Scientist: The target is elongation factor 4, or a portion of it: MEVIQERLEREYDLDLITTAPTVVYEVEKTNGEVLYVDSPAKLPAVNDLEAIREPMARCNILVPSDYLGNVITLCVEKRGVQVDMVYHGNQVALTYDLPMAEVVLDFFDRLKSTSRGYASLDYNFHRYEESNMVRVDVLLNGDTVDALAIITHKDNAQSRGRQLVEKMKEFIPRQMFDIAIQAAIGNHIIARSTVKQLRKNVIAKCYGGDVSRKKKLLKKQKEGKKRMKQIGNVELPQEAFLAILHVGKD

The starting design is a 67-residue minibinder: SVDYENMSAEELRRRAMALFAEVADRMAAVIASGDFGEAGERELRIAMRIYVKGLITYFHYLEKLQQ

Predicted structure:
């Protein structure tokens, strides 16, 4: 119980950084106007966009040479650009420009893991760089859910869209109807999942004249009403919403 | 429609719970009637739309809690 609460609290803080971005994008419109966008809802329409720029961090990494290869691999995975590398005996001073979104997400944890804790990091804001960022919208049965929209790099959009719709499928309780979950870039569906309905033919079979079947179906009807009442009477858990916000963590 | 941005977290939660309660009542009525023909399918589609609206409202509530 206490361990579960502690884990949820830590994950909440990390996941807010990931899915409710604290990173501000610099957005240039086709009319030359420059905006600073801190949420997907504020992003202009695609046909009004000239460029999206993400903030880059200049990262200074000091790492023992034994772990240099691991650290370089991580920086490349995080879309980093190497600026400098200087050897000081068995230590290497490594300078990378990394997207700020990746630095604030999990870069510290990954750096410690891949260097067994021997690497150190110091970083500061460097500049905005143009990047292939897109808005991924979420739809439920064709209706947009603005609260779940994300901004992500185009190369990651498909995988993040798939993770998002699968997390939502796990979160949304089944009813006696289908719920279609879609992730989209503009009008293009990039991922989909379905919360499948409960089978209603079980209820229909009870009315086939068998008294034992009728009793069983009436019990299931009462249980179905109880489950539906539970959904209507029980608040959807915050951990399920935050699990949706964890898209891309795994 | 609905302007989620100008609603308080309490209003959003209350609205979502009211929508879910209506879904539960409509589903219970369909099950109790045993009518899964054309009329029952129509009622299920109505309940589905209300459920989706409830879910959307609830996600806006959760988003507001994070602000």
């Amino acid at each position: 119980m206490e361990v579960i609460q502690e884990r949820l609290e830590r994950e909440y803080d990390l996941d807010l950084i990931t899915t409710a971005p604290t990173v501000v994008y610099e957005v240039e419109k086709t009319n030359g106007e420059v905006l600073y966008v801190d949420s997907p809802a504020k992003l202009p329409a695609v046909n009004d966009l000239e460029a999206i720029r993400e903030p880059m961090a200049r990262c200074n990494i000091l790492v023992p040479s034994d772990y240099l290869g691991n650290v370089i691999t991580l920086c490349v995975e995080k879309r980093g650009v190497q600026v400098d590398m200087v050897y000081h005996g068995n230590q290497v001073a490594l300078t990378y420009d990394l997207p700020m979104a990746e630095v604030v997400l999990d870069f510290f944890d990954r750096l410690k893991s891949t260097s067994r804790g021997y690497a150190s990091l110091d970083y500061n804001f460097h500049r905005y760089e143009e990047s292939n960022m897109v808005r991924v919208d979420v739809l439920l049965n064709g209706d947009t859910v603005d609260a779940l929209a994300i901004i992500t790099h185009k190369d990651n959009a498909q995988s993040r869209g798939r993770q998002l719709v699968e997390k939502m499928k796990e979160f949304i309780p089944r009813q006696m109807f289908d719920i279609a979950i879609q992730a989209a870039i503009g009008n293009h569906i990039i991922a989909r999942s379905t919360v499948k309905q409960l089978r209603k033919n079980v209820i229909a079979k009870c009315y086939g004249g068998d008294v034992s079947r009728k009793k069983k179906l009436l019990k299931k009807q009462k249980e179905g009403k109880k489950r539906m009442k539970q959904i209507g009477n029980v608040e959807l858990p915050q951990e399920a919403f935050l699990a949706i916000l964890h898209v891309g963590k795994d | 429609s609905v302007d989620y941005e100008n609603m308080s977290a309490e209003e959003l939660r209350r609205r979502a719970m009211a929508l879910f309660a209506e879904v539960a009542d409509r589903m219970a009525a369909v099950i109790a009637s045993g009518d899964f023909g054309e009329a029952g399918e129509r009622e299920l589609r109505i309940a589905m739309r209300i459920y989706v609206k409830g879910l959307i409202t609830y996600f806006h509530y959760l988003e507001k809690l994070q602000q």

Where do they meet?

Colleague: Every structure and binding effect here is computed, and none is measured. The binder's second helix lies along a largely hydrophobic patch that includes target L140, V145, L148, I172 and F177. Its first helix reaches target M176, Q221 and K225.

Scientist: The first trial is Y61R, at a binder tyrosine with no lasting hold on the target. What's the verdict?

Colleague: Unfavorable: much weaker predicted binding than the starting design, which remains the incumbent. No reliable binding arrangement emerges, and the contacts don't explain why.

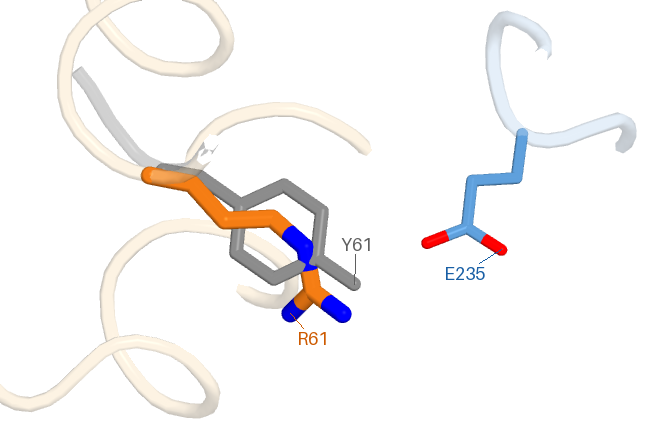
Y61R overlaid on the earlier pose near target E235, with the old side chain gray, the new one orange and target residues blue. Only one of the repeated predictions is pictured each time, with dashes for its possible hydrogen bonds; the text goes by what most predictions agree on, which may be fewer bonds.

Scientist: Binder D25 grazes target K229. What's the likely effect of D25R?

Colleague: Likely a large loss in binding, with no dependable placement. Putting a positive charge near that lysine may cause repulsion.

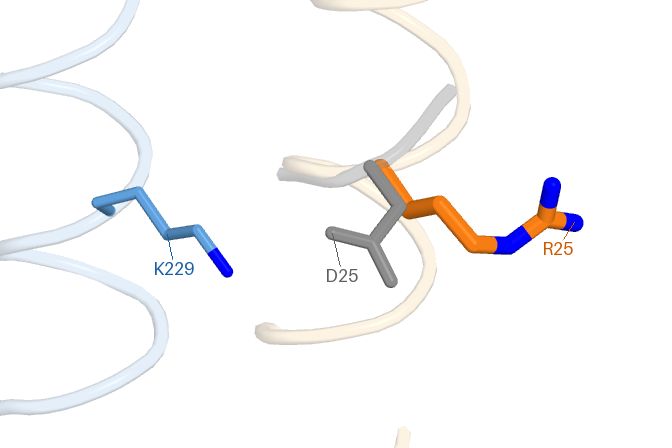
D25R overlaid on the earlier pose, beside target K229.

Scientist: Binder A28 rests against target K225, while L44 and A47 brush target F177. How does A28L, L44V and A47T compare with the incumbent?

Colleague: It is predicted to bind far worse, and its position is uncertain. Valine and threonine branch close to the backbone, which suits helices poorly, but no single mutation can be blamed.

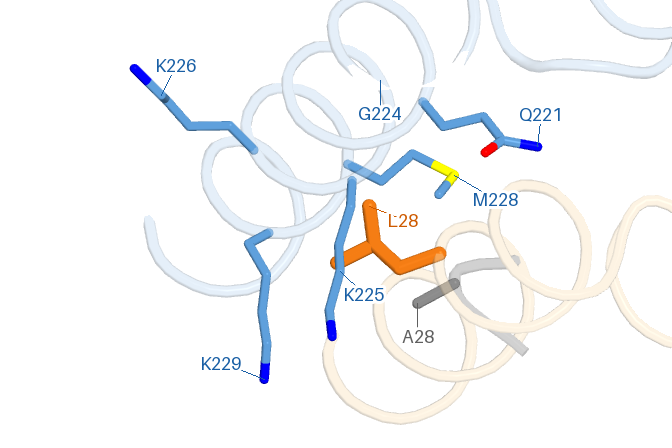
A28L overlaid on the earlier pose, near target Q221, K225 and M228.

Scientist: Binder M27 leans on target M176. Is binding lower or higher after M27W?

Colleague: Much lower, by prediction, with no credible complex. The rigid indole may be too bulky for a spot that holds a flexible chain.

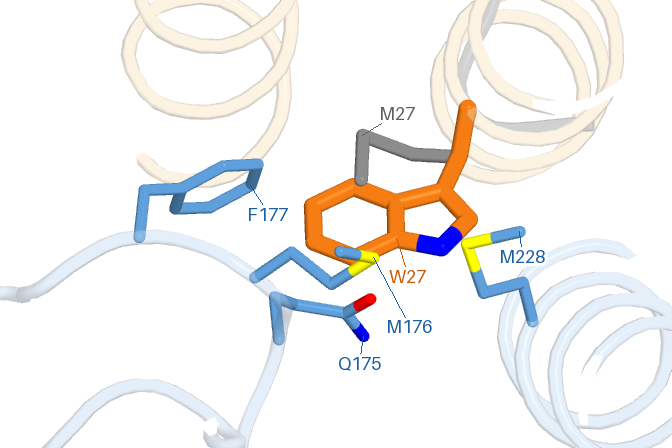
M27W overlaid on the earlier pose, near target Q175, M176 and F177.

Scientist: Binder F20 skims target L236, V52 meets L140 and N141, and L55 meets L140 and I172. How do F20Y, V52A and L55I change binding?

Colleague: They sharply erode predicted binding, leaving the placement unresolved. Shrinking V52 and reshaping L55 could loosen the fit around target L140, though the three effects are entangled.

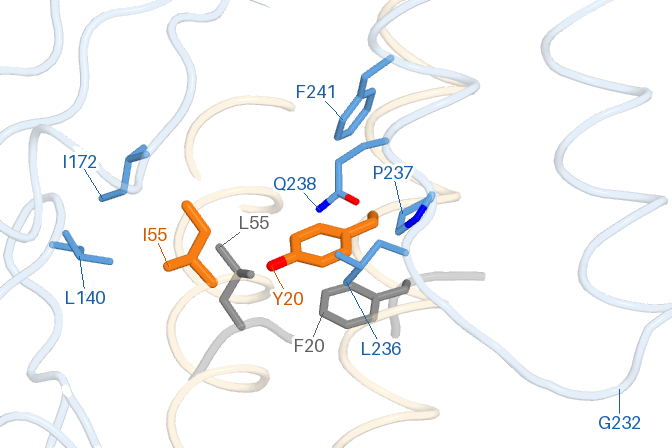
F20Y and L55I, with target L140, I172, L236 and F241.

Scientist: What's the verdict on A47K, L55K and E63F? Binder A47 brushes target F177, L55 sits against L140 and I172, and E63 against A147.

Colleague: Unfavorable: far weaker modelled binding, without a trustworthy pose. Burying lysine among hydrophobic residues at position 55 is one plausible cost.

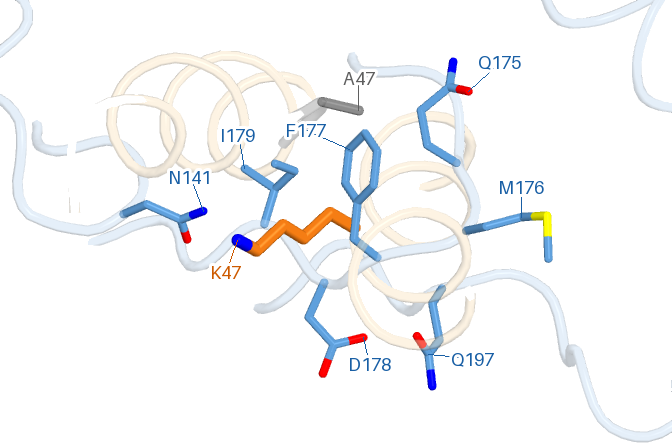
A47K overlaid on the earlier pose, near target M176, F177 and I179.

Scientist: Binder M48, in the second helix, lies against target F177. What's the likely effect of M48R?

Colleague: Likely a gain in binding, and it becomes the incumbent. R48 keeps F177 and adds I179. The binder moves somewhat, bringing its I31 onto target Y207 and its L44 onto M176. Arginine's long chain can still cover hydrophobic surface while its charged tip stays in water, which may explain the gain.

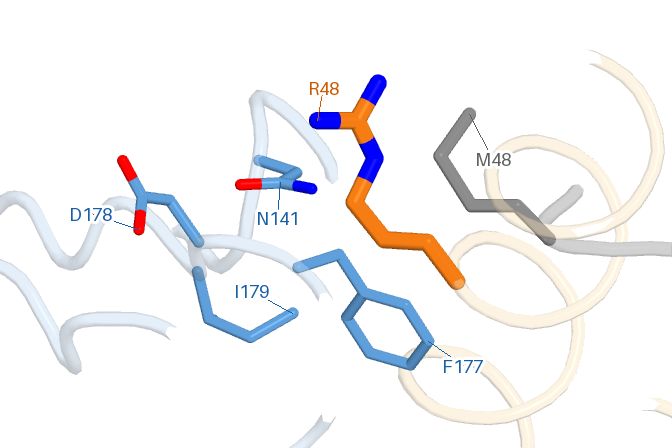
M48R, with target N141, F177, D178 and I179.

Scientist: Binder R13 grazes target E9, loop residue F36 touches M176 and K200, and V52 touches L140 and N141. How does R13S, F36W and V52K compare with the new incumbent?

Colleague: It is expected to bind far worse, with no settled arrangement. Lysine may be a poor partner for target L140, but the other mutations could contribute.

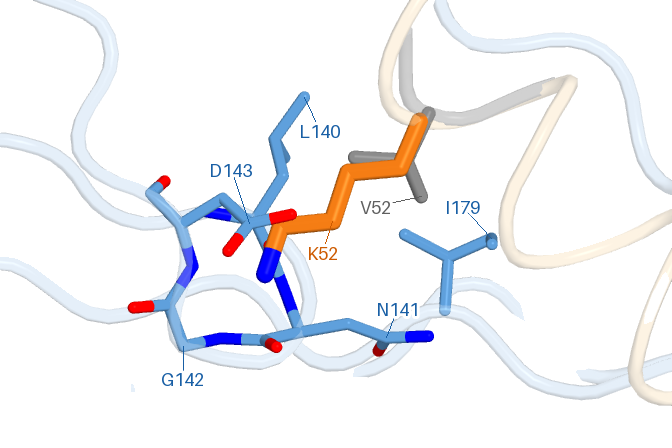
V52K overlaid on the earlier pose, near target L140, N141 and D143.

Scientist: Binder A32 makes no regular contact, L55 meets target L140 and I172, and L62 meets L16. Is binding lower or higher after A32V, L55M and L62F?

Colleague: Far lower in the prediction, and the binder can't be placed with confidence. All three stay hydrophobic, so shape may be the problem. L55 has not been changed alone, so its role is unproven.

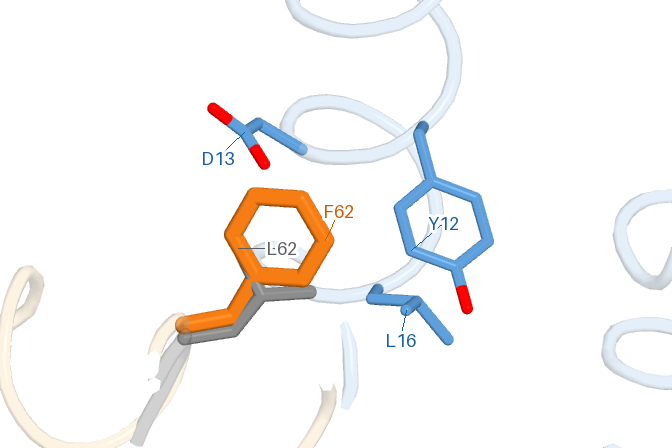
L62F overlaid on the earlier pose, near target Y12, D13 and L16.

Scientist: How do D25E, A32V and F59Y change binding? In the incumbent, D25 and A32 stay mostly clear of the target, while F59 nestles among target V145, L148, M168 and I172.

Colleague: They greatly erode computed binding, and no convincing pose remains. A hydroxyl in that oily pocket may lack a hydrogen-bond partner, although A32V also appeared in the previous loss.

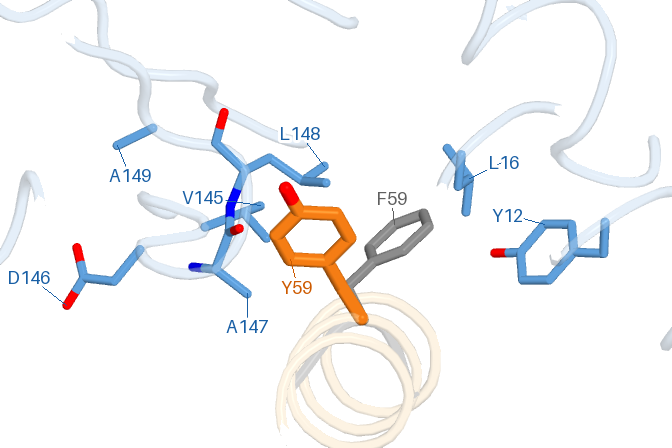
F59Y overlaid on the earlier pose, near target V145, A147 and L148.

Scientist: Binder F20 now touches target F241, A47 brushes F177, and H60 lies over D146 and A147. What's the verdict on F20L, A47K and H60P?

Colleague: Unfavorable: much weaker predicted binding and an undetermined placement. Proline could disrupt the second helix, though it isn't tested separately.

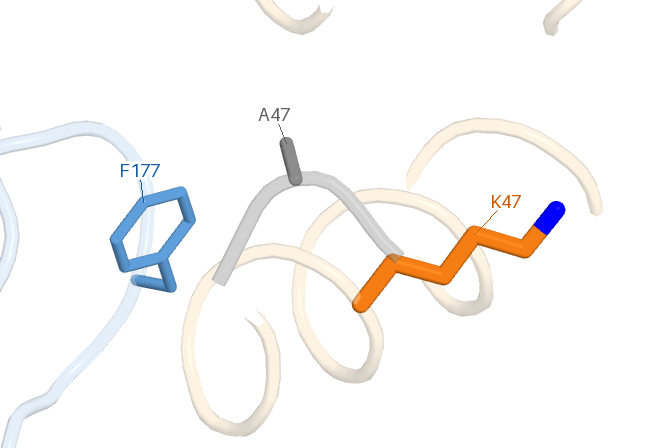
A47K overlaid on the earlier pose, beside target F177.

Scientist: Binder E41 skims target K200, F59 fills its hydrophobic pocket, and E63 meets A147. What's the likely effect of E41I, F59N and E63K?

Colleague: Likely a large loss, with no reliable complex. Small, polar asparagine would leave the pocket underfilled, one possible cause among three mutations.

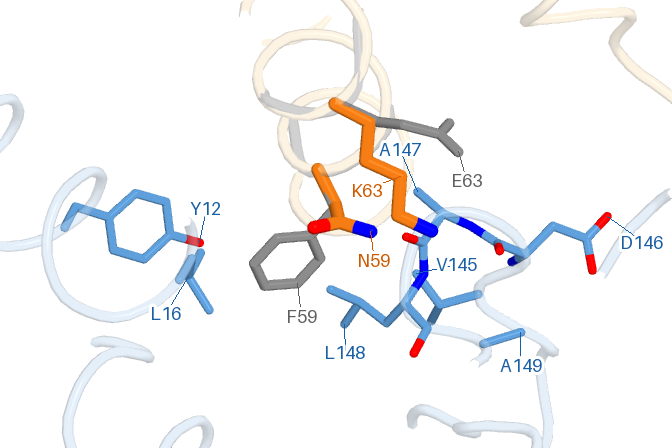
F59N and E63K overlaid on the earlier pose, near target V145, A147 and L148.

Scientist: Binder D25 has no persistent partner, M27 touches target Q175 and M176, and A47 brushes F177. How does D25E, M27Q and A47S compare with the incumbent?

Colleague: It is predicted to bind better and takes over, carrying R48 forward. In a slightly moved pose, Q27 hydrogen-bonds to target Q175 and the M176 backbone while lying against M176 and F177. S47 settles against F177, and E25 stays free. Binder L62 gains target L14, and R48 loses I179. Glutamine's methionine-like reach and polar tip may suit this loop, but the credit belongs to the set.

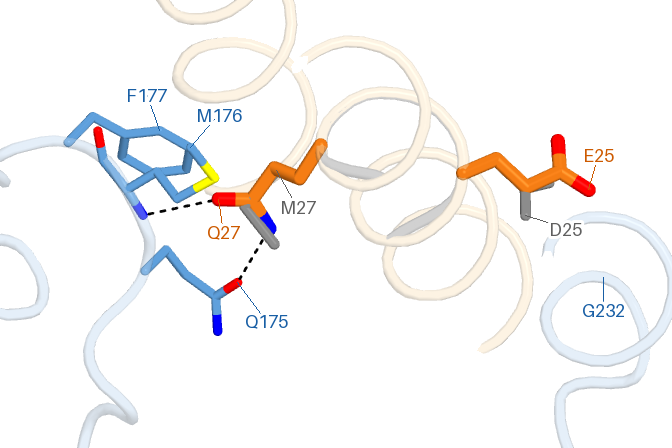
M27Q and D25E, with the old binder overlaid on the new pose, near target Q175, M176 and F177.

Scientist: Binder Q27 holds those hydrogen bonds, L62 touches target L14, and E63 touches L14 and A147. Is binding lower or higher after Q27H, L62R and E63D?

Colleague: Lower, as modelled, so the incumbent stays. H27 keeps only its contact with M176, D63 keeps only A147, and R62 trades L14 for a salt bridge with target D15. As the binder adjusts, F59 picks up L14, and Q66 exchanges L14 for T19. These gains apparently don't repay the lost hydrogen bonds and packing.

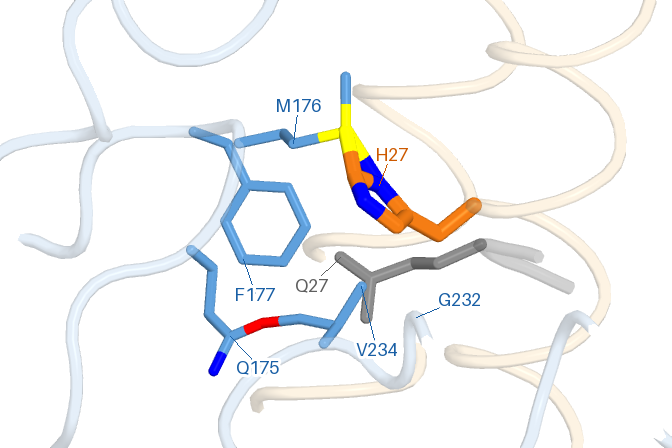
Q27H, with target Q175, M176 and F177.

Scientist: Binder I31 meets target M176, I203 and Y207, while R13 and S33 lack regular partners. How do R13N, I31F and S33F change binding?

Colleague: They leave predicted binding about as is, and aren't kept. With some repositioning, N13 hydrogen-bonds to target Q5, and F33 reaches L217, L218 and Q221. F31 gains A204 and G208 but gives up M176. Gains and losses may cancel.

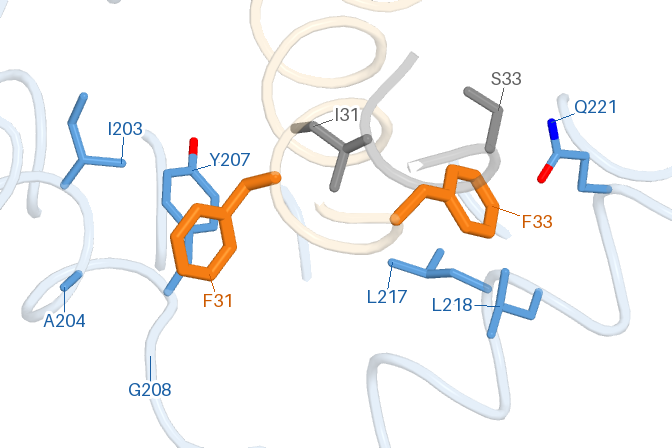
I31F and S33F, with target I203, Y207, L217 and Q221.

Scientist: Binder V23, in the first helix, just reaches target Q175 and F177. What's the verdict on V23F?

Colleague: Unfavorable: far weaker computed binding. F23 presses against both residues, but the binder adopts a different pose. The ring probably needs more room than the incumbent's arrangement allows.

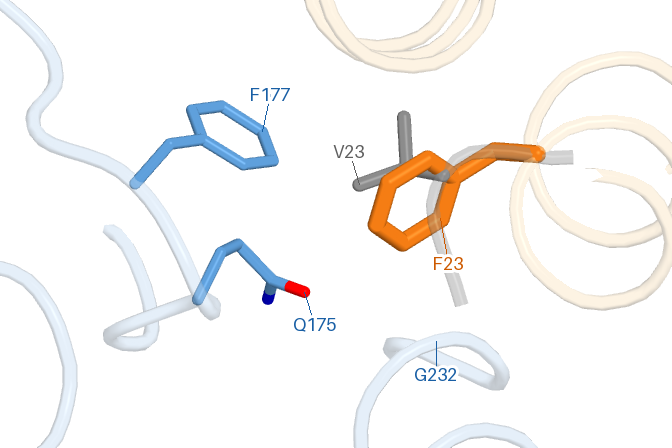
V23F, with target Q175, F177 and G232.

Scientist: Binder H60 covers target D146 and A147. What's the likely effect of H60G?

Colleague: Likely no real change, so the incumbent stands. G60 only grazes A147. In an adjusted pose, binder E41 forms a salt bridge with target K200, and Q66 leaves L14. The histidine seems dispensable, or its loss is offset.

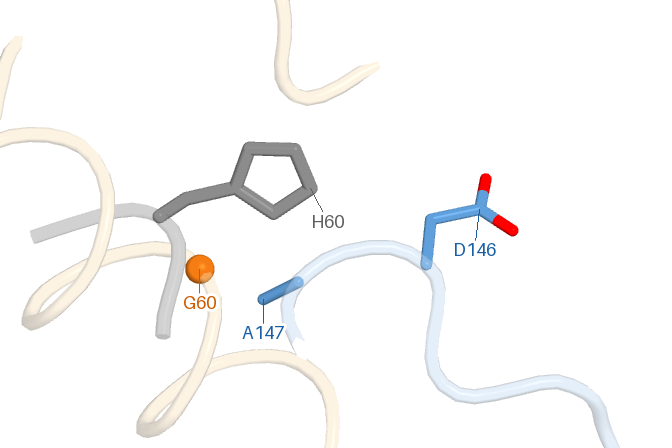
H60G, with target D146 and A147.

Scientist: Binder A21, E25 and loop residue G34 have no consistent contacts. How does A21T, E25N and G34L compare with the incumbent?

Colleague: It is predicted to bind comparably and isn't adopted. T21 skims target Q5, L34 meets K214, and N25 stays free. A shift also pairs binder E41 with target K200 and Y58 with Y12. These additions may be too peripheral to matter.

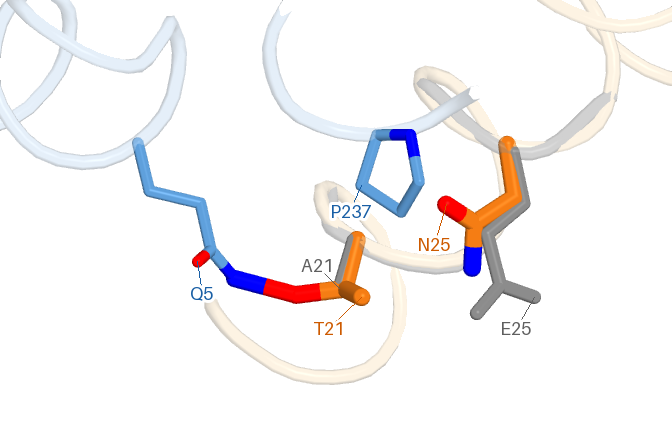
A21T and E25N, with the old binder overlaid on the new pose, near target Q5 and P237.

Scientist: Which design is best overall?

Colleague: The one carrying D25E, M27Q, A47S and M48R. It has a confidently modelled interface and is predicted to bind far better than the start: SVDYENMSAEELRRRAMALFAEVAERQAAVIASGDFGEAGERELRISRRIYVKGLITYFHYLEKLQQ

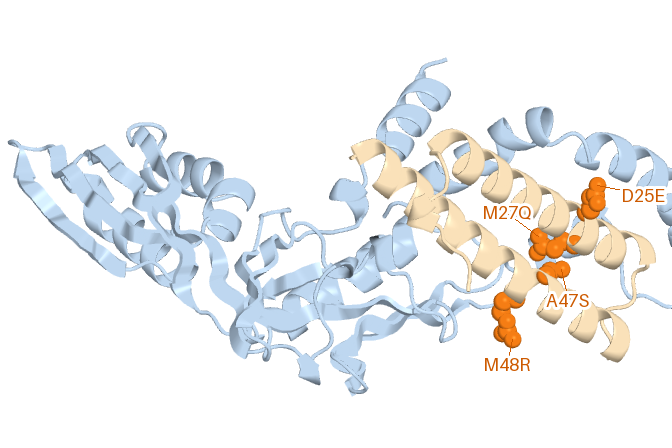
The final complex, with the target pale blue, the binder pale orange and side chains that differ from the start as orange spheres.

Scientist: What does this target want from a binder?

Colleague: The predictions favor a hydrophobic face on the second helix: V52 and L55 against target L140, I56 against V145, and F59 among L148, M168, F171 and I172. Binder Y51 lies along target F177 and I179 and hydrogen-bonds to the P173 backbone. This advice rests on contacts and grouped mutations, since none of these positions changes alone.

Around target Q175 to F177, they favor a long arginine at binder position 48, the only gain isolated to one mutation. Hydrogen-bonding glutamine at 27 and small serine at 47 have support as part of a set. Binder I31, F36 and L44 add hydrophobic cover over target M176.

They disfavor big rings at binder positions 23 and 27, arginine at 25 or 61, and probably polar or charged replacements at 52, 55 and 59. Position 60 tolerates glycine, and the extra contacts at the rim bring no clear predicted gain.